Nanobody mutations against an ArnR1-like winged helix-turn-helix protein

The target is an ArnR1-like winged helix-turn-helix domain-containing protein from Candidatus Bathyarchaeota.

Target sequence, possibly a single domain: MSFNRKRDRIQIIADILRTCRSPQTQTYIRRQTCISYAVLQTCIVQLLLRQWLEETEADCGQKKLAITPKGTVFLEKSLELQKLAGIKSTRDPKLLSDLRR

Starting nanobody, numbered sequentially along the chain: QVQLVESGGGLVQAGGSLRLSCAASGRGITIYAAGWFRQAPGKEREFVAVVVWNNGDTDYAHSVKGRFTISRDNAKNTVYLQMNSLKPEDTAVYYCAVLISPRGEPSKTYWGQGTQVTVSS

Here is the predicted structure of the unmutated complex.
């Protein structure tokens, strides 16, 4: 089994949660995480059911998704494990620019 | 205002099957998604399966993929979990969770009270 052919599910979930540290639309999340619409939809509903994401109330009918305290705990542990394992997220533009050593 | 009624749990021998049901009732509910979670003694609650309501797309925890099937019945506002090839490690309290939008409001997650599944070897 190859862990490096594409992001595994834990990495995808962490990327979604990181993107949602501030409230974001589904369109923005899809573009930032570069995953298919179908994968995004099943991940979002799972994360909402787990209460790791929440929907924000929008006055203009625009729904946004934001990370919760439960989601933040998971994200922090996931990032710590990635750091210990030497795994880096290539979907973070700031992280990519910081890797120019 | 929203009530979830779970059924179908019980005692079964390893290799056996069970079918869990969870019916959502209330006025003007719109279900966006439903899922099953479980909690074994001394362990944290874990994800089992999810279904997207409008198109039927599903996802599963690695540990149950190929053995469990989530499905839904739109007319009855009911989600099911067909559990086949059960193992003693599947022993847990199973909870349904439903993502529901009361008319014109943000969606909220509602939880059932849980149903015990015990798999003996």

Every structure and every effect on binding described here is a computational prediction, not a measurement.

Round 1. Is the starting nanobody improved by glycine in place of Ala33 (CDR1) and leucine in place of Ser107 (CDR3)? Ala33 rests on the target's helical Val45, and Ser107 hydrogen-bonds to its strand residue Glu55. Prediction: it appears so, and this design becomes the reference for comparison. Leu107 keeps a backbone hydrogen bond to Glu55 and lies against it, while Gly33 withdraws from Val45 and the binder's Leu99 moves in. Better nonpolar packing may explain the gain, though neither mutation is isolated.

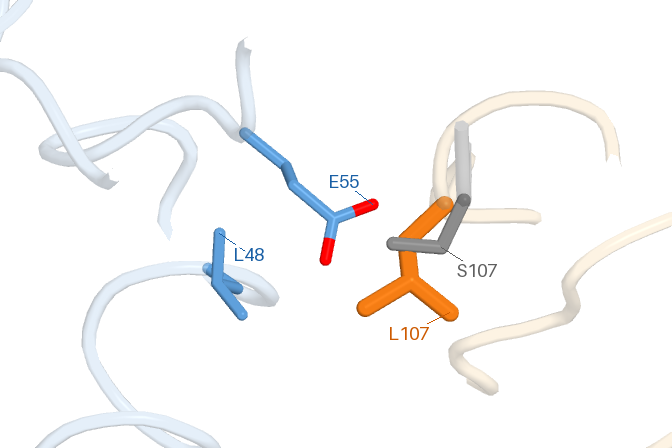
Leucine in place of Ser107 by target Leu48 and Glu55, with the old side chain gray, the new one orange and target residues blue. Each close-up shows one of several predicted models, with close polar atoms joined by dashes; the discussion ignores those that don't recur across predictions.

Round 2. Can a variant with phenylalanine in place of Val50 (CDR2) and leucine in place of Val98 (CDR3) out-bind the reference? Val50 sits against target Val45, and Val98 grazes target Leu49. Prediction: no, it falls short. Phe50 meets target Thr42 and Gln46 instead, and the binder's framework Phe47 loses Gln46. Leu98 adds no contact. The ring may be too bulky to lie neatly against this helix.

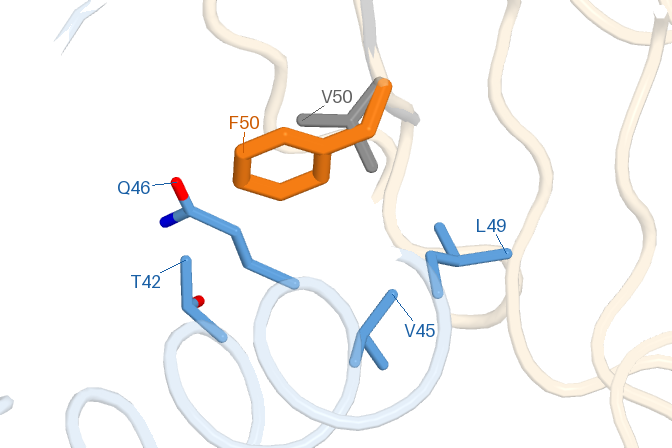
Phenylalanine in place of Val50 by target Thr42, Val45, Gln46 and Leu49, with the old binder laid onto the new pose.

Round 3. In what direction, if any, is binding moved by prolines in place of Ala34 and Gly35 (CDR1), with methionine in place of Leu99 (CDR3)? The first two lie at the edge of target Leu49, while Leu99 covers target Val45, Leu48 and Leu49. Prediction: sharply downward. No reliable complex emerges. Consecutive prolines could distort the nanobody's strand, though the methionine may also contribute.

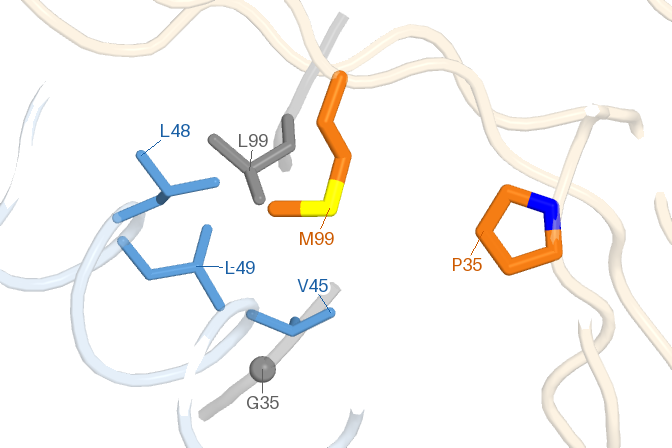
Methionine in place of Leu99 and proline in place of Gly35, with target Val45, Leu48 and Leu49.

Round 4. Gain, loss or no change from arginine in place of Val52 (CDR2) and proline in place of Leu107? Val52 contacts target Gln41 and Thr42, and Leu107 holds target Glu55. Prediction: a large loss. Arg52 keeps only Gln41, and Pro107 loses the backbone hydrogen bond and most contact with Glu55. Proline has no amide hydrogen to donate, a plausible cause alongside arginine's bulk.

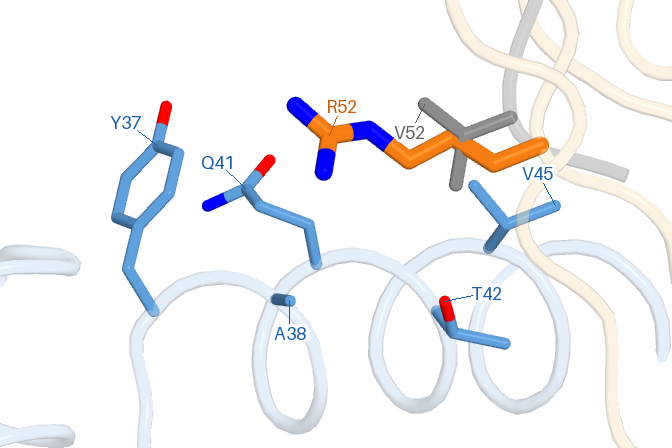
Arginine in place of Val52 by target Tyr37, Ala38, Gln41, Thr42 and Val45.

Round 5. What is expected from asparagine in place of Asp57 (CDR2) and phenylalanine in place of Leu107? Asp57 only skims target Ala38 and Thr42, while Leu107 bonds to and lies against target Glu55. Prediction: likely comparable to the reference, which stays. Asn57 remains peripheral, and Phe107 preserves both interactions with Glu55, suggesting that another large nonpolar side chain serves equally well.

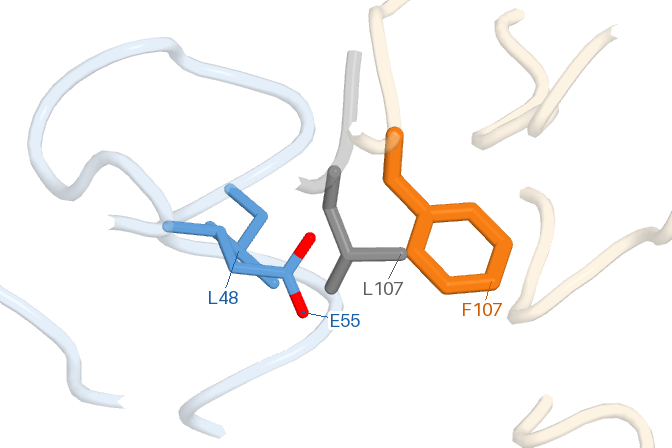
Phenylalanine in place of Leu107 by target Leu48 and Glu55.

Round 6. Is the binder improved by serine in place of Gly33, histidine in place of Gly35 and phenylalanine in place of Leu107? The glycines brush target Val45 and Leu49 respectively, and Leu107 engages target Glu55. Prediction: it appears not; binding worsens greatly. The binder finds no dependable placement. Since Phe107 is tolerated in round 5, crowding from the CDR1 mutations is the likelier cause.

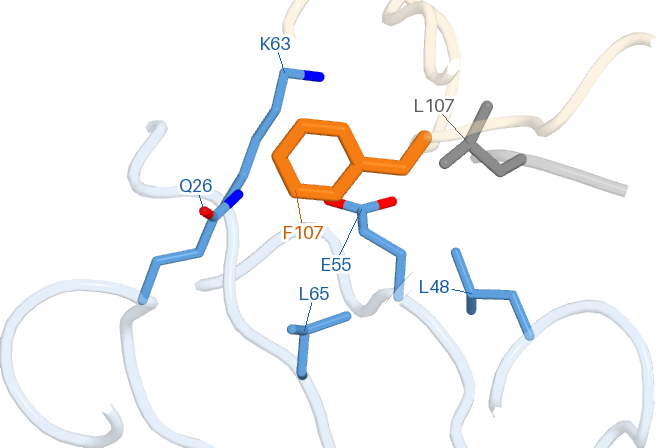
Phenylalanine in place of Leu107, with target Gln26, Leu48, Glu55, Lys63 and Leu65.

Round 7. Can tyrosine in place of Gly35, alanine in place of Val52 and serine in place of Asp57 beat the reference? Gly35 is near target Leu49, Val52 rests on target Gln41 and Thr42, and Asp57 is peripheral. Prediction: no, it falls far short. The binder docks differently. Tyr35 contacts Leu49 and hydrogen-bonds to the target's Leu48 backbone, but Ala52 loses both of valine's partners and Ser57 makes no lasting contact. The ring may force a poorer arrangement.

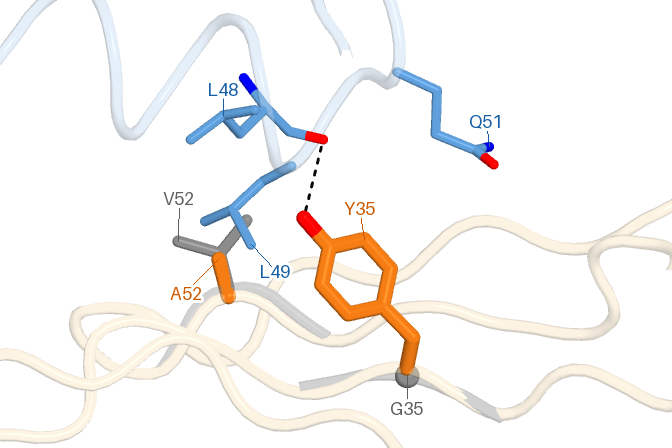
Tyrosine in place of Gly35 and alanine in place of Val52, with target Leu48, Leu49 and Gln51 and the old binder laid onto the new pose.

Round 8. Which way, if any, does binding move with valine in place of Pro106 and arginine in place of Thr109, both in CDR3? Pro106 scarcely reaches target Glu55, while Thr109 touches target Leu49 and hydrogen-bonds to the Leu48 backbone. Prediction: upward, making this the reference. Val106 lies across target Glu55, Thr56 and Lys63. Arg109 hydrogen-bonds to the Leu49 backbone and to Gln51 in the target's adjoining loop, and the binder's Tyr32 gains a hydrogen bond to target Gln26. The broader CDR3 footprint probably helps.

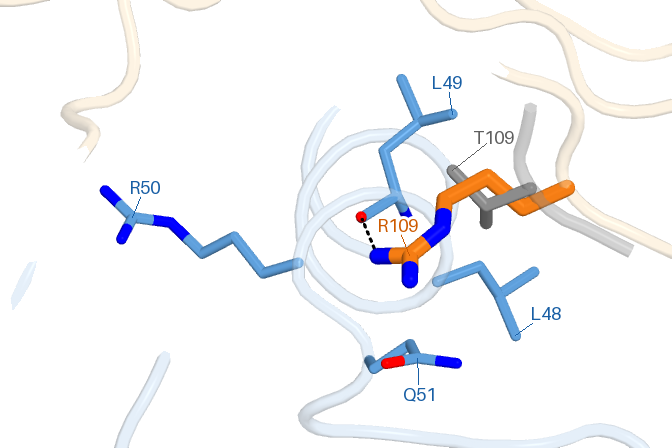
Arginine in place of Thr109 by target Leu48, Leu49, Arg50 and Gln51.

Round 9. Gain, loss or no change from serine in place of Leu107 and threonine in place of Arg109, both starting residues? Leu107 lies on target Glu55, and Arg109 spans target Leu49 and Gln51. Prediction: a loss. Ser107 trades packing for a side-chain hydrogen bond to Glu55, while Thr109 only rests on Leu49. The binder's Tyr32 also loses target Gln26. The shorter pair seems to cover too little surface.

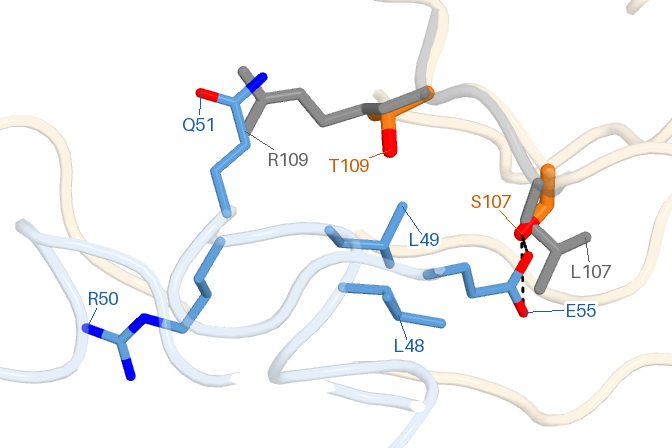
Threonine in place of Arg109 and serine in place of Leu107, with target Leu48, Leu49, Arg50, Gln51 and Glu55.

Round 10. What is expected from glycine in place of Asp57, arginine in place of Ser101 and threonine in place of Glu105? Asp57 is peripheral. In CDR3, Ser101 has no consistent partner, and Glu105 hovers near target Glu55 and Lys63. Prediction: likely improved, and this becomes the reference. Arg101 forms a salt bridge with Glu55, Thr105 takes over a backbone hydrogen bond to Lys63 from the binder's Gly104, and Gly57 stays marginal. Adding positive charge and removing negative charge near Glu55 plausibly work together.

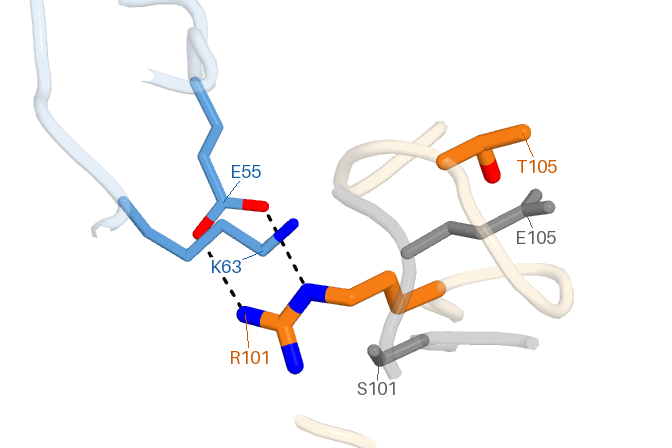
Arginine in place of Ser101 and threonine in place of Glu105, by target Glu55 and Lys63.

Round 11. Is the binder improved by asparagine in place of Tyr32 (CDR1) and isoleucine in place of Ala97 (CDR3)? Tyr32 hydrogen-bonds to target Gln26 and leans on Val45, while Ala97 just reaches target Leu49. Prediction: it appears not; binding is much weaker. Asn32 loses Gln26 and most contact with Val45. Ile97 presses on Leu49, and the binder's Arg109 loses its hydrogen bond to target Gln51. Asparagine is probably too short to replace the ring, and isoleucine may disturb its neighbors.

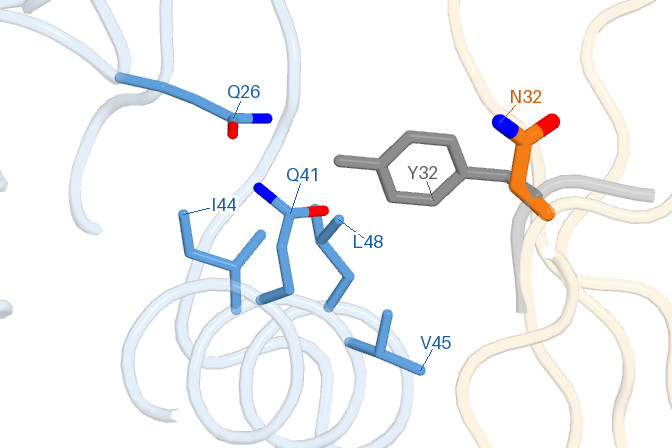
Asparagine in place of Tyr32, with target Gln26, Gln41, Ile44, Val45 and Leu48.

Round 12. Can aspartate in place of Gly33, histidine in place of Asp59 (CDR2) and asparagine in place of Arg109 out-bind the reference? Gly33 borders target Val45, Asp59 forms a salt bridge with target Arg9, and Arg109 holds target Leu49 and Gln51. Prediction: no, it falls well short. Asp33 puts a charge against nonpolar Val45, which the binder's Tyr32 and Leu99 both lose. His59 replaces the salt bridge with a hydrogen bond and packing, and Asn109 bonds to the target backbone but misses Gln51. Any of these could cost binding.

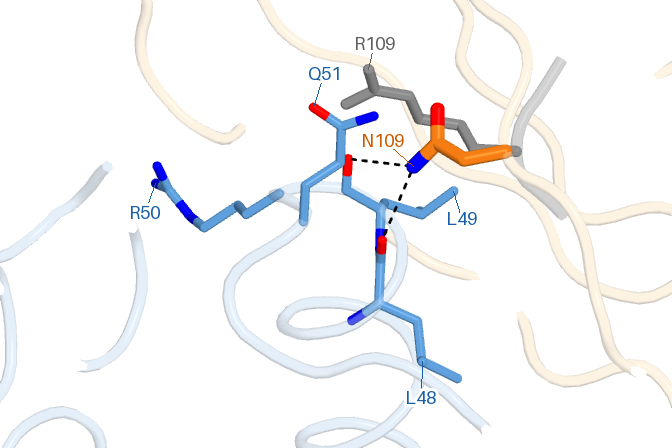
Asparagine in place of Arg109 by target Leu48, Leu49, Arg50 and Gln51.

Round 13. In what direction, if any, is binding moved by arginine in place of Val98 and glutamate in place of Leu107? Val98 makes slight contact with target Leu49, and Leu107 sits on target Glu55. Prediction: downward. Glu107 keeps the backbone hydrogen bond but brings its negative charge close to Glu55, so repulsion is a likely cause. Arg98 gains no partner, and the binder's Arg109 loses its bond to the Leu49 backbone.

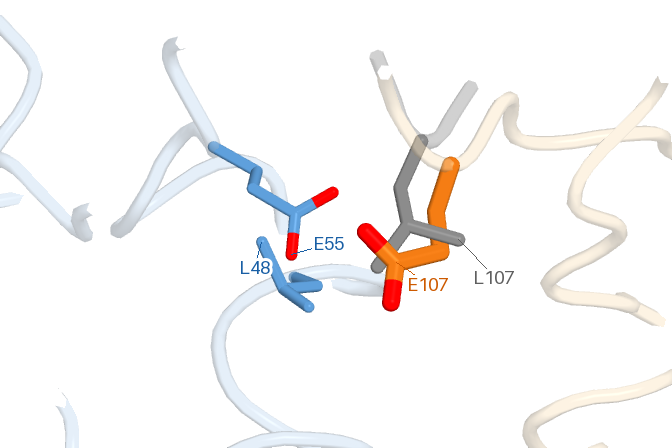
Glutamate in place of Leu107 by target Leu48 and Glu55.

Round 14. Gain, loss or no change from serine in place of Gly33, aspartate in place of Asn55 (CDR2) and proline in place of Leu107? Gly33 and Asn55 brush target Val45 and Tyr37 respectively, while Leu107 hydrogen-bonds to target Glu55. Prediction: a large loss. No trustworthy binding mode appears. Pro107 may again break the backbone bond, but Ser33 also features in round 6's loss, so the cause stays uncertain.

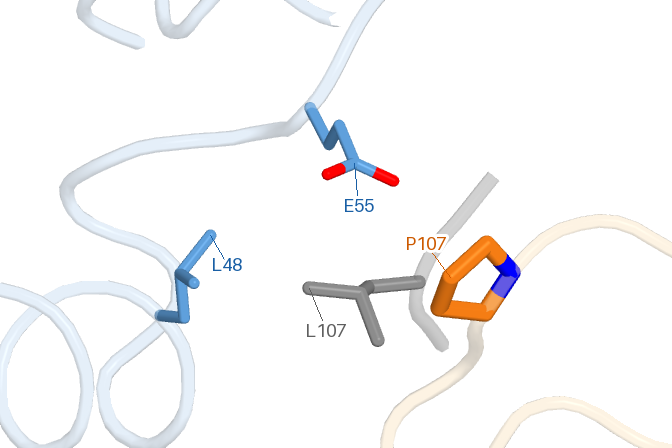
Proline in place of Leu107 by target Leu48 and Glu55, with the variant laid onto the earlier design's pose.

Round 15. What is expected from threonine in place of Val50, leucine in place of Thr58 (CDR2) and leucine in place of Val106? Val50 contacts target Val45 and Gln46, Thr58 grazes target Thr42, and Val106 rests on target Glu55 and Thr56. Prediction: likely impaired relative to the reference. Thr50 additionally reaches target Leu49, Leu106 adds target Glu57 and Lys63, and Leu58 stays peripheral. These contacts do not explain the decline, though a hydroxyl at position 50 may suit its nonpolar neighbors poorly.

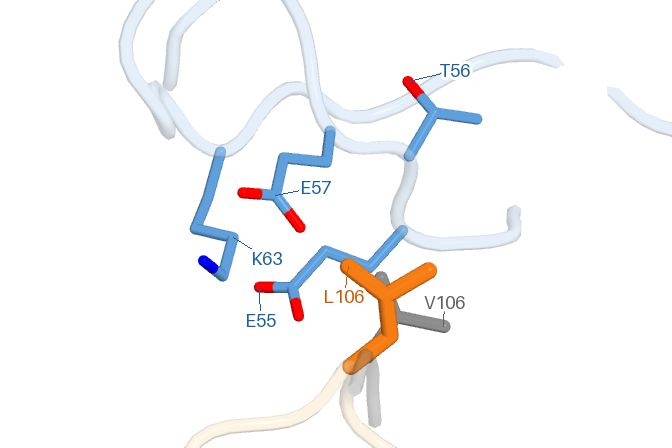
Leucine in place of Val106 by target Glu55, Thr56, Glu57 and Lys63.

Round 16. Is the binder improved by valine in place of Leu99 and glutamine in place of Arg109? Leu99 covers target Val45, Leu48 and Leu49. Arg109 hydrogen-bonds to target Leu49 and Gln51 but lies near the target's positive Lys70. Prediction: it appears not; binding is about the same, and the reference stays. Val99 keeps both leucines, and Gln109 still lies on Leu49 and Gln51 without the hydrogen bonds. Relief from charge repulsion may offset the losses.

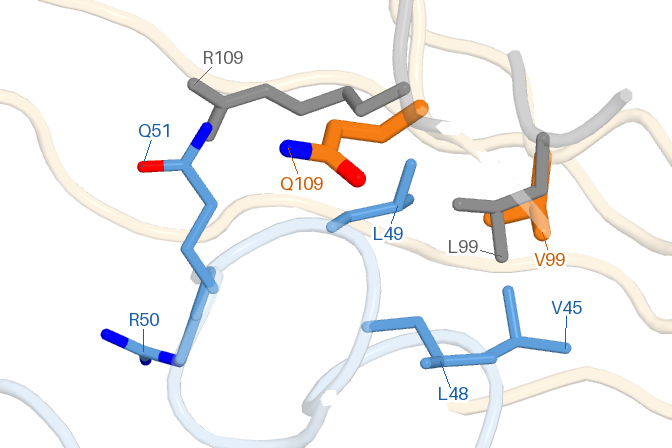
Glutamine in place of Arg109 and valine in place of Leu99, with target Val45, Leu48, Leu49, Arg50 and Gln51.

Round 17. Can lysine in place of Gly33 and histidine in place of Ala34 beat the reference? Both old residues lightly touch target Val45, and Ala34 also borders Leu49. Prediction: no, it falls far below. The complex cannot be placed with confidence. Large polar side chains probably do not fit where CDR1 approaches the helix's nonpolar face.

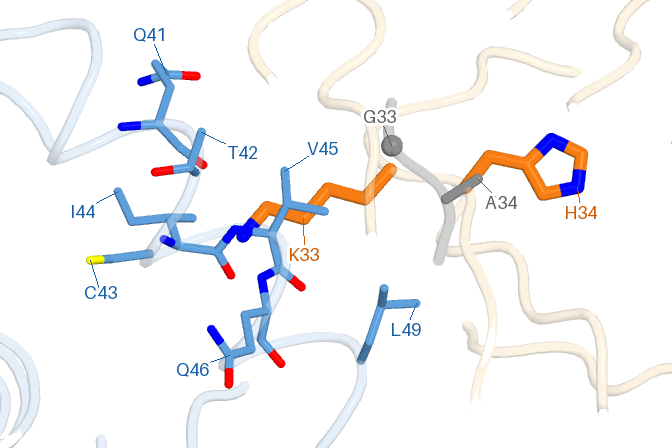
Lysine in place of Gly33 and histidine in place of Ala34, with target Gln41 through Gln46 and Leu49 and the variant laid onto the earlier design's pose.

Round 18. Which way, if any, does binding move with valine in place of Thr105 and isoleucine in place of Leu107? The old residues make backbone hydrogen bonds to target Lys63 and Glu55 respectively. Prediction: it stays put, and the reference is kept. Ile107 retains leucine's interactions, Val105 loses the Lys63 bond, and the binder's Tyr32 gains contact with target Leu48. The Lys63 bond therefore seems dispensable or easily offset.

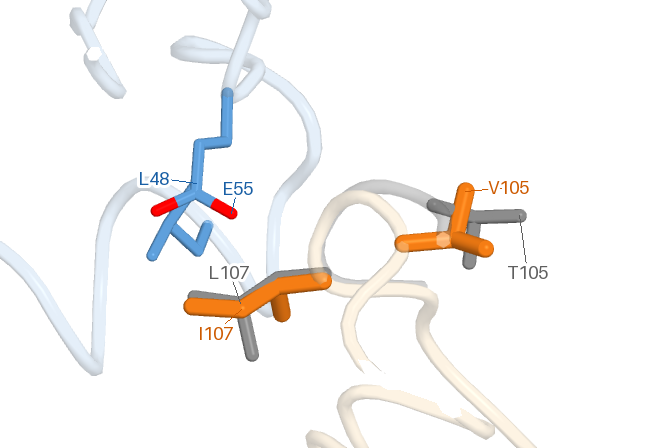
Isoleucine in place of Leu107 and valine in place of Thr105, with target Leu48 and Glu55.

Round 19. Gain, loss or no change from methionine in place of Gly35 and isoleucine in place of Val106? Gly35 sits just off target Leu49, and Val106 contacts target Glu55 and Thr56. Prediction: a large loss. Met35 presses on target Leu49 and Arg50, and Ile106 extends to target Glu57 and Lys63. However, the binder's Tyr32 loses target Gln26 and Val45, and its framework Phe37 loses Leu49. Methionine may wedge the surfaces apart.

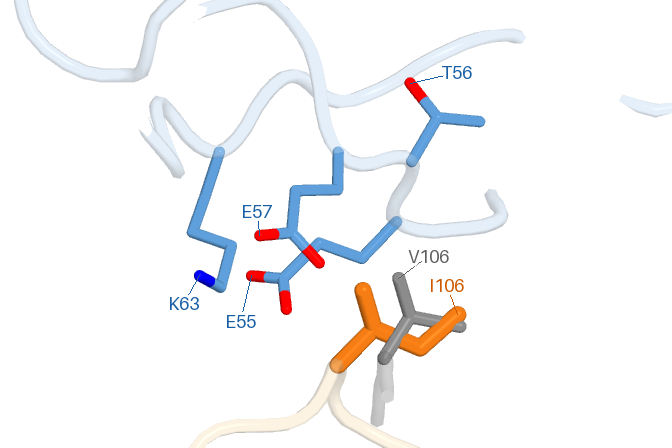
Isoleucine in place of Val106 by target Glu55, Thr56, Glu57 and Lys63.

The best design is that of round 10, which also carries the mutations from rounds 1 and 8. It is predicted to bind far better than the starting nanobody, with a confidently modelled interface.

Final sequence: QVQLVESGGGLVQAGGSLRLSCAASGRGITIYGAGWFRQAPGKEREFVAVVVWNNGGTDYAHSVKGRFTISRDNAKNTVYLQMNSLKPEDTAVYYCAVLIRPRGTVLKRYWGQGTQVTVSS

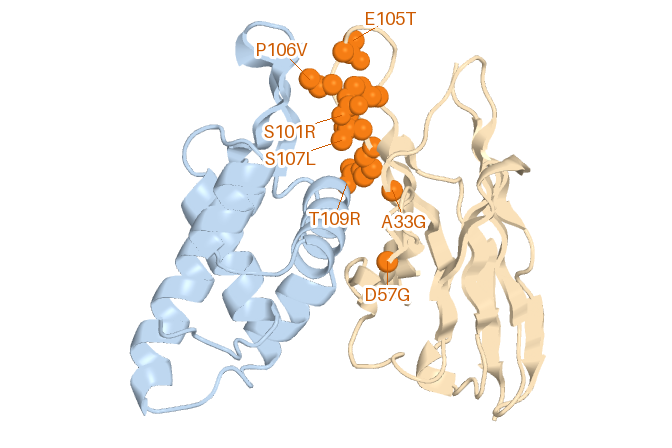
The whole final complex, with the target pale blue, the binder pale orange and side chains that differ from the start as orange spheres.

What does this target want from a binder? The predictions favor nonpolar cover for its helical Val45, Leu48 and Leu49, supplied by the binder's Phe37, Val50 and Leu99, with Phe47 and Val52 on neighboring helix residues. Around this patch they favor Tyr32 reaching target Gln26, Asp59 pairing with target Arg9, and a long polar side chain at binder position 109, arginine or perhaps glutamine, reaching target Gln51.

At the target's strand residue Glu55, they favor a positive partner at binder position 101, valine at 106, and a nonpolar residue at 107 that preserves the backbone hydrogen bond. Leucine, isoleucine and phenylalanine all appear acceptable there.

They disfavor proline or negative charge at binder position 107 and bulk at 50 or 52. Positions 33 to 35 appear best kept small, since every variant that enlarges them is predicted to bind far worse. Extra contacts are not enough, as the variants with larger residues at 106 illustrate. Because these mutations come in groups, each single-position preference remains an inference.